# Substitutions in a nanobody designed against FlgN

The target was the bacterial protein FlgN: MEASTLLDAHVQAKRIYNLLNEVMDVSRQMAEAMDRNDQVAIQMLVSMREEPIHKLRQARRVLKEQREALEPETARRLTQLLNGEEAETEAEAPLAAQVGANRRLLAQILELDQVLNRKMTREKSVYK

The starting nanobody, numbered sequentially rather than by an antibody scheme: QVQLVETGGGSVQAGDSLTLSCAASERTVFLHRYGWYRQVPGKEREPVAALIVFDPDENYADSVEGRFTISRDNAKNTMYLRMSSLKPEDTAVYYCAAGRSYSSGAPYDYWGQGTQVTVSS

Here is the predicted structure of the unmutated complex.
Amino acid sequence: MEASTLLDAHVQAKRIYNLLNEVMDVSRQMAEAMDRNDQVAIQMLVSMREEPIHKLRQARRVLKEQREALEPETARRLTQLLNGEEAETEAEAPLAAQVGANRRLLAQILELDQVLNRKMTREKSVYK
Amino acid sequence: QVQLVETGGGSVQAGDSLTLSCAASERTVFLHRYGWYRQVPGKEREPVAALIVFDPDENYADSVEGRFTISRDNAKNTMYLRMSSLKPEDTAVYYCAAGRSYSSGAPYDYWGQGTQVTVSS
């Protein structure tokens, strides 16, 4: 795989990492706002979460378009790396490491979202 | 008790545009997965447009691709379906839905009551 292909993907993977950190930060603040029942803060934080998610979706779209422009064998290997497969070469290692970090951070966000879901479920009894 | 309420349905002519709204009773309903479905009497409910929050693209039925757009207004806790270039085959009851799972295969947790869209030739 050409070094420029791996570099282009790595740029997007780093961007995704930073955006996932922004989502995590807002999501933690949402959990805190729910704990204190601050409806104004919740509304503001839900709105604030949308911008980094929009940018994250754009970065993932760039990666999708990159794969679609590649030869099938190269596209398959890049997809494997982006799905968390281990590096097979030293050239692949930086991308694989960044994808690993991204996947671990996303898993933490999903766990926090499950906490948020439980808070929302418990709070619906308050509205009755 | 979470409620989703659709508005904006009605009768229009072919080629017209309509925008459907789906208002949620709670601020965190649209955090994970949401979309629009439609149903013609006697047929199964079919997907029209869907979004999973972290996915790169919205998913549209082939029959509406390029004509319909799903969007959300965070300040109003409302999502929308903008329908343009309407055709008689778009006639249906339209439902909004939201789920608390990122899985496309998971059932939606909340459904609206539906709003009628009728498109005349």

All structures and binding effects described here are computed predictions, not experimental measurements.

## Pro56Gln

My reading of the prediction was that Pro56Gln weakened binding. In the nanobody's CDR2, Pro56 had rested against the target's Arg60 and Arg61, with a backbone hydrogen bond to the latter. The mutant could not be placed reliably, perhaps because this arrangement of the loop relied on proline's rigidity.

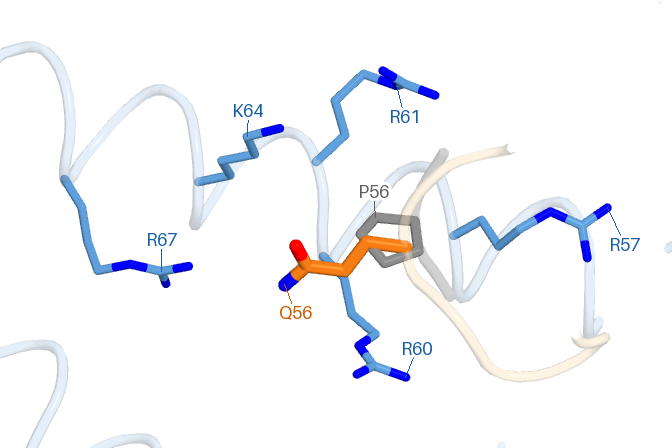
Pro56Gln near the target's Arg57, Arg60, Arg61 and Lys64, with the old side chain gray, the new one orange and target residues blue. Here and below, any dashes link polar atoms that lie close in one sampled model; the discussion ignores those that don't recur across predictions.

## Val53His

The Val53His mutant showed a large loss in predicted affinity. Val53, in CDR2, had made a hydrophobic contact with the target's Ile53. Histidine is larger and more polar, probably a poor match for that aliphatic partner, and no dependable complex emerged.

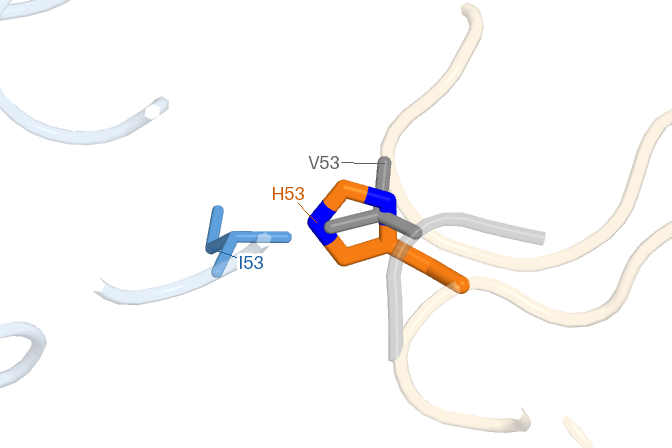
Val53His beside the target's Ile53.

## Asp55Trp

With Asp55Trp, the modelled interaction was undermined. Asp55 of CDR2 had formed a backbone hydrogen bond to the target's Arg57, and the mutant's pose was uncertain. Tryptophan added bulk and removed a negative charge near several target arginines, either of which could have mattered.

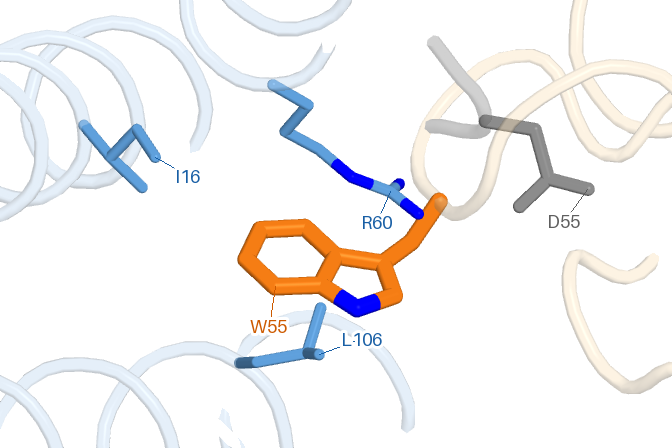
Asp55Trp with the target's Ile16, Arg60 and Leu106.

## Thr28Ser

Thr28Ser was predicted to make the nanobody a looser binder than the parent sequence. Thr28, in CDR1, had lain against the target's Met120. The mutant had no well-defined binding mode, suggesting that even the methyl group serine lacks was useful on this nonpolar surface.

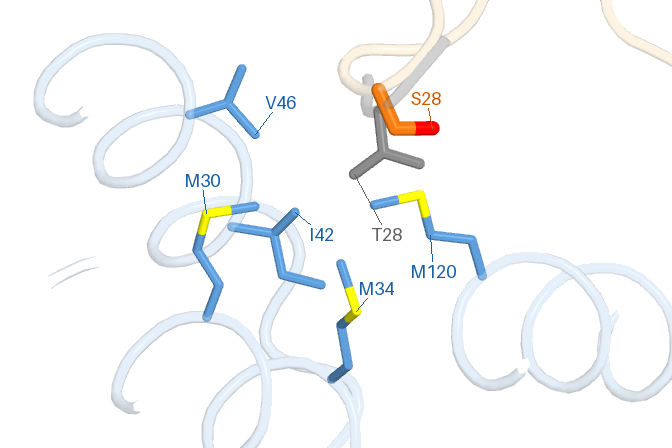
Thr28Ser among the target's Met30, Met34, Ile42, Val46 and Met120.

## Asp55Ser

The model reported impaired binding for Asp55Ser. Serine could in principle have kept the backbone bond to the target's Arg57, yet the complex was not predicted with confidence. With both a small and a large neutral residue faring worse, the missing charge seemed a likelier cause than size.

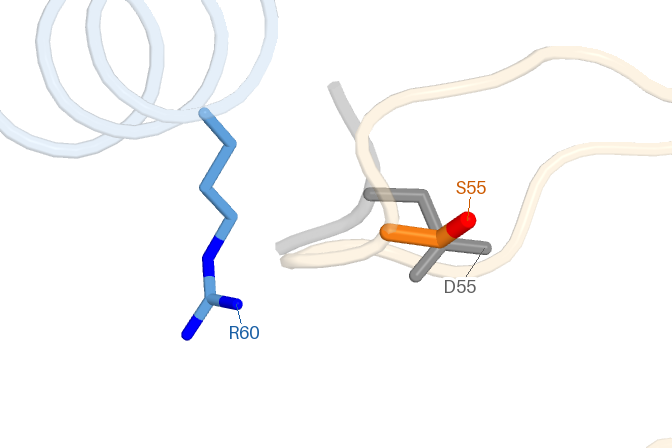
Asp55Ser beside the target's Arg60.

## Phe54Asn

Phe54Asn was strongly unfavorable for predicted binding. Phe54 of CDR2 had nestled among the target's Val23, Ile53, Leu56, Leu106 and Ile109, while its backbone hydrogen-bonded to Arg60. The mutant found no credible pose, presumably because a short polar amide could not fill this hydrophobic pocket.

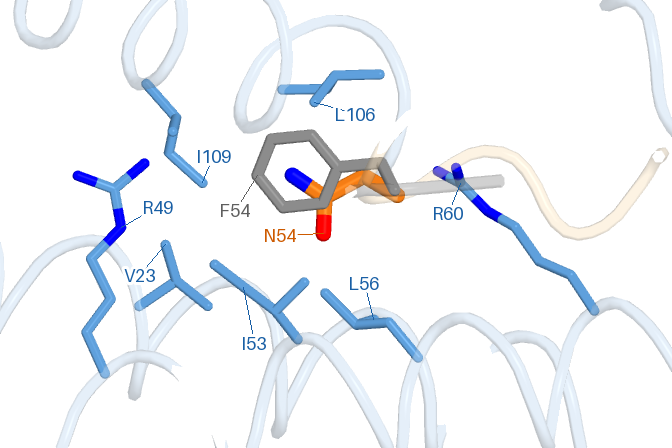
Phe54Asn amid the target's Val23, Ile53, Leu56, Leu106 and Ile109.

## Leu31Gly

I took the prediction to mean that Leu31Gly weakened binding. Leu31, in CDR1, had only grazed the target's Met30, Val46, Arg49 and Met120, so its contacts hardly explained why the mutant's placement became uncertain. Glycine may have made the loop too flexible.

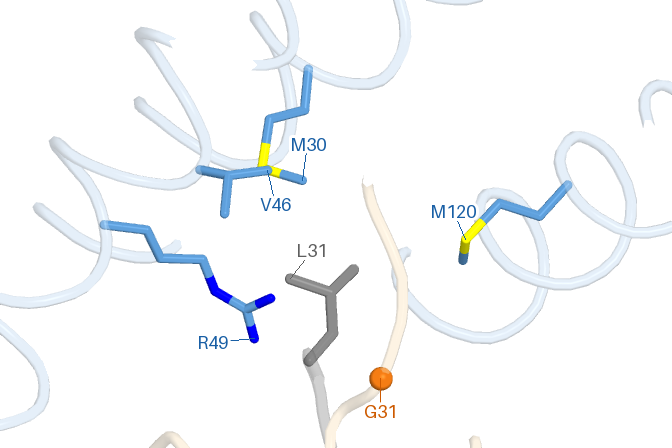
Leu31Gly laid onto the parent's pose, near the target's Met30, Val46, Arg49 and Met120.

## Pro56Ile

The Pro56Ile mutant lost predicted affinity. Isoleucine offered a nonpolar surface to replace proline's against the target's Arg60 and Arg61, but yielded no reliable complex. Hydrophobicity alone apparently could not substitute for the ring in this parent.

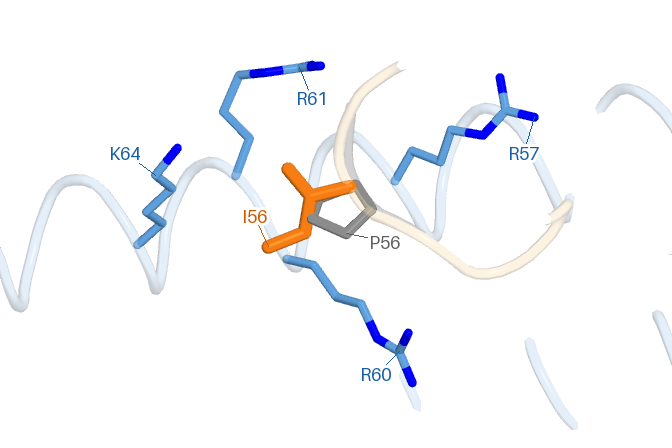
Pro56Ile near the target's Arg57, Arg60, Arg61 and Lys64.

## Leu51Trp

Leu51Trp reinforced the modelled interaction. Both residues at this CDR2 position lay against the target's Arg57, but a broad indole ring plausibly suited arginine better, since it allows stacking and cation–π attraction. In CDR1, Glu26 replaced Thr28 against the target's Met120, and Leu31 gained a backbone hydrogen bond to the target's Arg49. This mutant became the parent sequence.

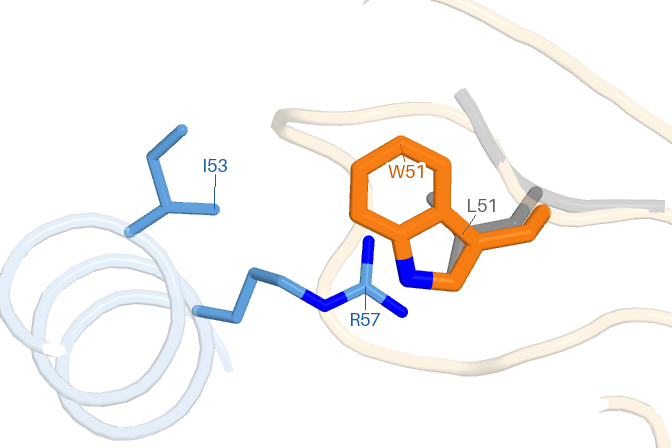
Leu51Trp beside the target's Ile53 and Arg57.

## Pro56Gly

Pro56Gly was predicted to bind far more loosely than the Trp51 parent. Proline had still leaned on the target's Arg60 and Arg61, whereas the glycine mutant had no trustworthy pose. Removing both the ring and its backbone restraint seemed more than this parent could tolerate.

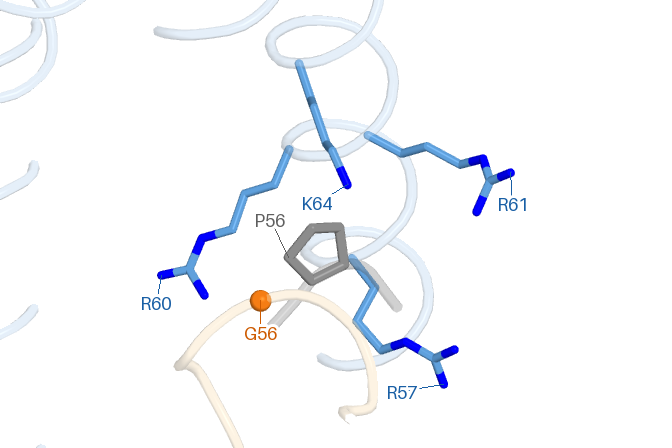
Pro56Gly near the target's Arg57, Arg60, Arg61 and Lys64.

## Thr28Leu

For Thr28Leu, the model indicated improved binding. Threonine now only brushed the target's Met30 and Met120, while leucine reached Val46 and Met120 properly. Together with the serine result, this suggested a preference for more nonpolar bulk.

The pose also shifted, bringing the nanobody's Phe30 against the target's Met30, Asp113 and Leu116, so the gain may not have been leucine's contacts alone. The recently acquired Glu26 and Leu31 interactions disappeared, as did a contact between framework Asn74 and the target's Val46. Leu51Trp/Thr28Leu was carried forward.

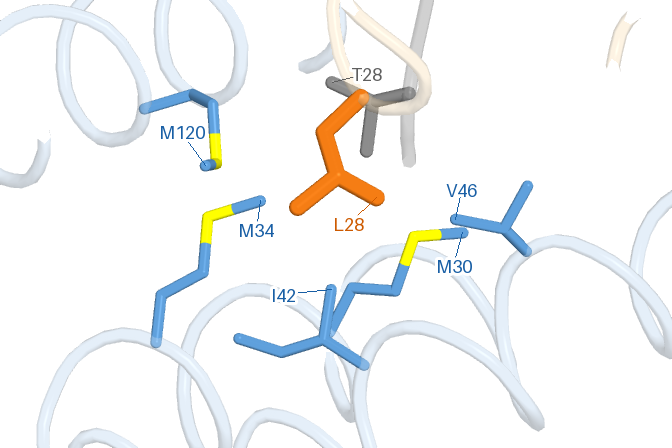
Thr28Leu among the target's Met30, Met34, Ile42, Val46 and Met120.

## Asp55Ala

Asp55Ala was unfavorable in the prediction. In this parent, Asp55 formed a salt bridge with the target's Arg60. Alanine kept the backbone hydrogen bond to Arg57 but lost the bridge, and the nanobody's Tyr102 lost its hydrogen bond to Arg60. As with tryptophan and serine, the result pointed to the value of the carboxylate.

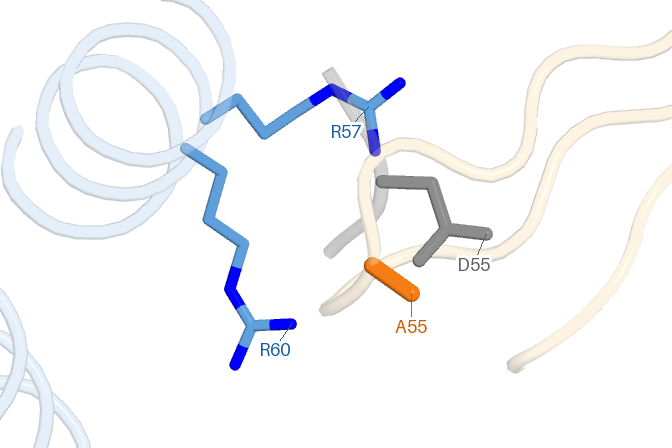
Asp55Ala with the target's Arg57 and Arg60.

## Phe54Asp

As I read the model, Phe54Asp greatly weakened binding. Phenylalanine had contacted the target's Ile53, Leu56 and Leu106 and made a backbone hydrogen bond to Arg60; the mutant could not be positioned with any certainty. Despite the nearby arginines, burying a charge in this pocket was probably costly, and aspartate, like asparagine, lacked the ring to fill it.

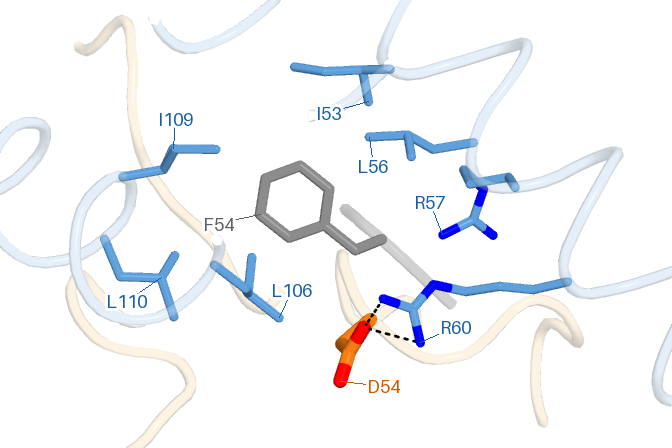
Phe54Asp amid the target's Ile53, Leu56, Arg60, Leu106 and Leu110.

## Trp51Phe

The Trp51Phe mutant showed a drop in computed affinity. The smaller ring only skimmed the target's Arg57, where tryptophan had made firm contact. The nanobody's Phe54 gained the target's Leu110, but Asp55 lost its salt bridge with Arg60. Aromatic character alone appeared insufficient, and Trp51 was kept.

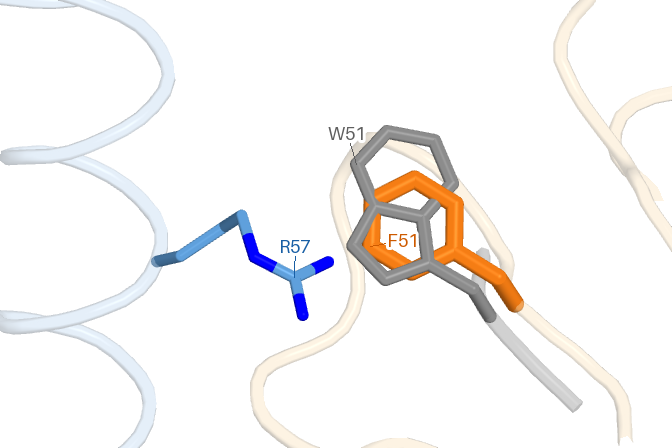
Trp51Phe beside the target's Arg57.

## Pro56Gly in the Leu51Trp/Thr28Leu background

With Pro56Gly in this parent, the predicted interaction was reinforced. Proline's contacts with the target's Arg60 and Arg61, including a backbone hydrogen bond to Arg61, gave way to faint glycine contacts with Leu56, Arg57 and Arg60. The pose shifted: the nanobody's Phe54 gained the target's Val23 and Arg49 while leaving Leu56, and Phe30 gained Met120. The nanobody's Ile52 and Val53 lost backbone hydrogen bonds to Arg57.

The same substitution had fared far worse before Thr28Leu. Possibly a flexible CDR2 became useful only once CDR1 was better anchored. The triple mutant became the parent sequence.

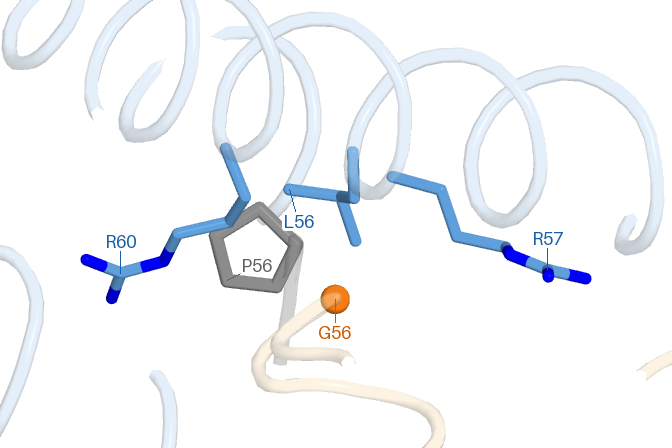
Pro56Gly, with the earlier nanobody laid onto the new pose, near the target's Leu56, Arg57 and Arg60.

## Tyr102His

Tyr102His was predicted to make a tighter binder than its parent. This CDR3 residue contacted the target's Leu106 and Leu110 both before and after. Nearby, the nanobody's Phe54 gained Leu106, while Glu58 lost a contact with the target's Arg57. The smaller ring may have left Phe54 more room, though the contacts did not settle the cause. The substitution was retained.

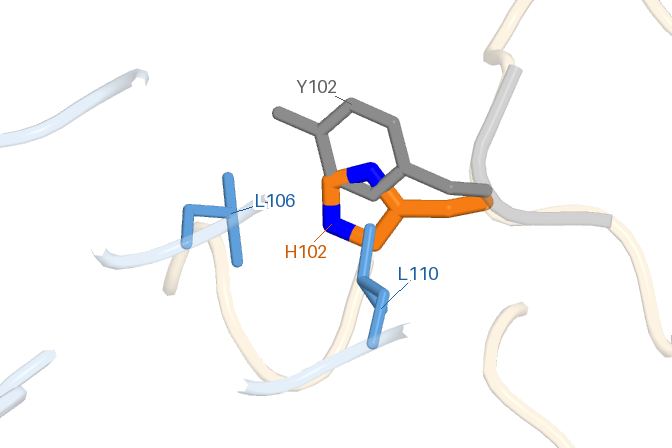
Tyr102His beside the target's Leu106 and Leu110.

## Thr28Leu/Leu51Trp/Pro56Gly/Tyr102His

This combination was the best design, with a confidently modelled interface and far better predicted binding than the start: QVQLVETGGGSVQAGDSLTLSCAASERLVFLHRYGWYRQVPGKEREPVAAWIVFDGDENYADSVEGRFTISRDNAKNTMYLRMSSLKPEDTAVYYCAAGRSHSSGAPYDYWGQGTQVTVSS

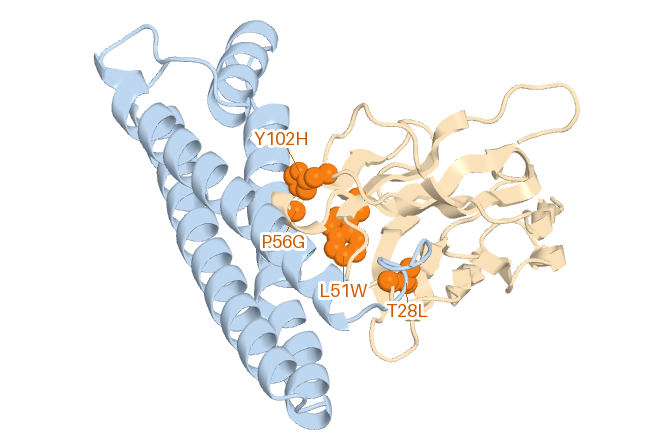
The final complex, with the target pale blue, the nanobody pale orange and the substituted side chains as orange spheres.

## What the predictions favored against FlgN

The predictions favored a hydrophobic core centered on the nanobody's Phe54, which finally contacted the target's Val23, Arg49, Ile53, Leu106, Ile109, Leu110 and Asp113. Beside it, they preferred valine to histidine at nanobody position 53, and histidine to tyrosine at 102.

The target's basic patch suited a large aromatic and acidic partners: Trp51 against Arg57, and Asp55 paired with Arg60. The nanobody's Glu58 also bridged to the target's Arg57 and Arg61, and framework Arg72 to Glu50, though neither was varied. Framework Glu65, likewise untested, paired with the target's Lys64 but lay near the like-charged Glu68.

In CDR1, nonpolar side chains were favored, with Val29 ending against the target's Val46 and Phe30 against Leu116 and Met120. Leucine helped at position 28, although it was not among the main final contacts.

The predictions argued against small polar or charged residues at nanobody position 54, neutral ones at 55, serine at 28, glycine at 31 and smaller side chains at 51. Position 56 depended on context: proline was preferred in the earlier parents, and glycine only after Thr28Leu had shifted the pose.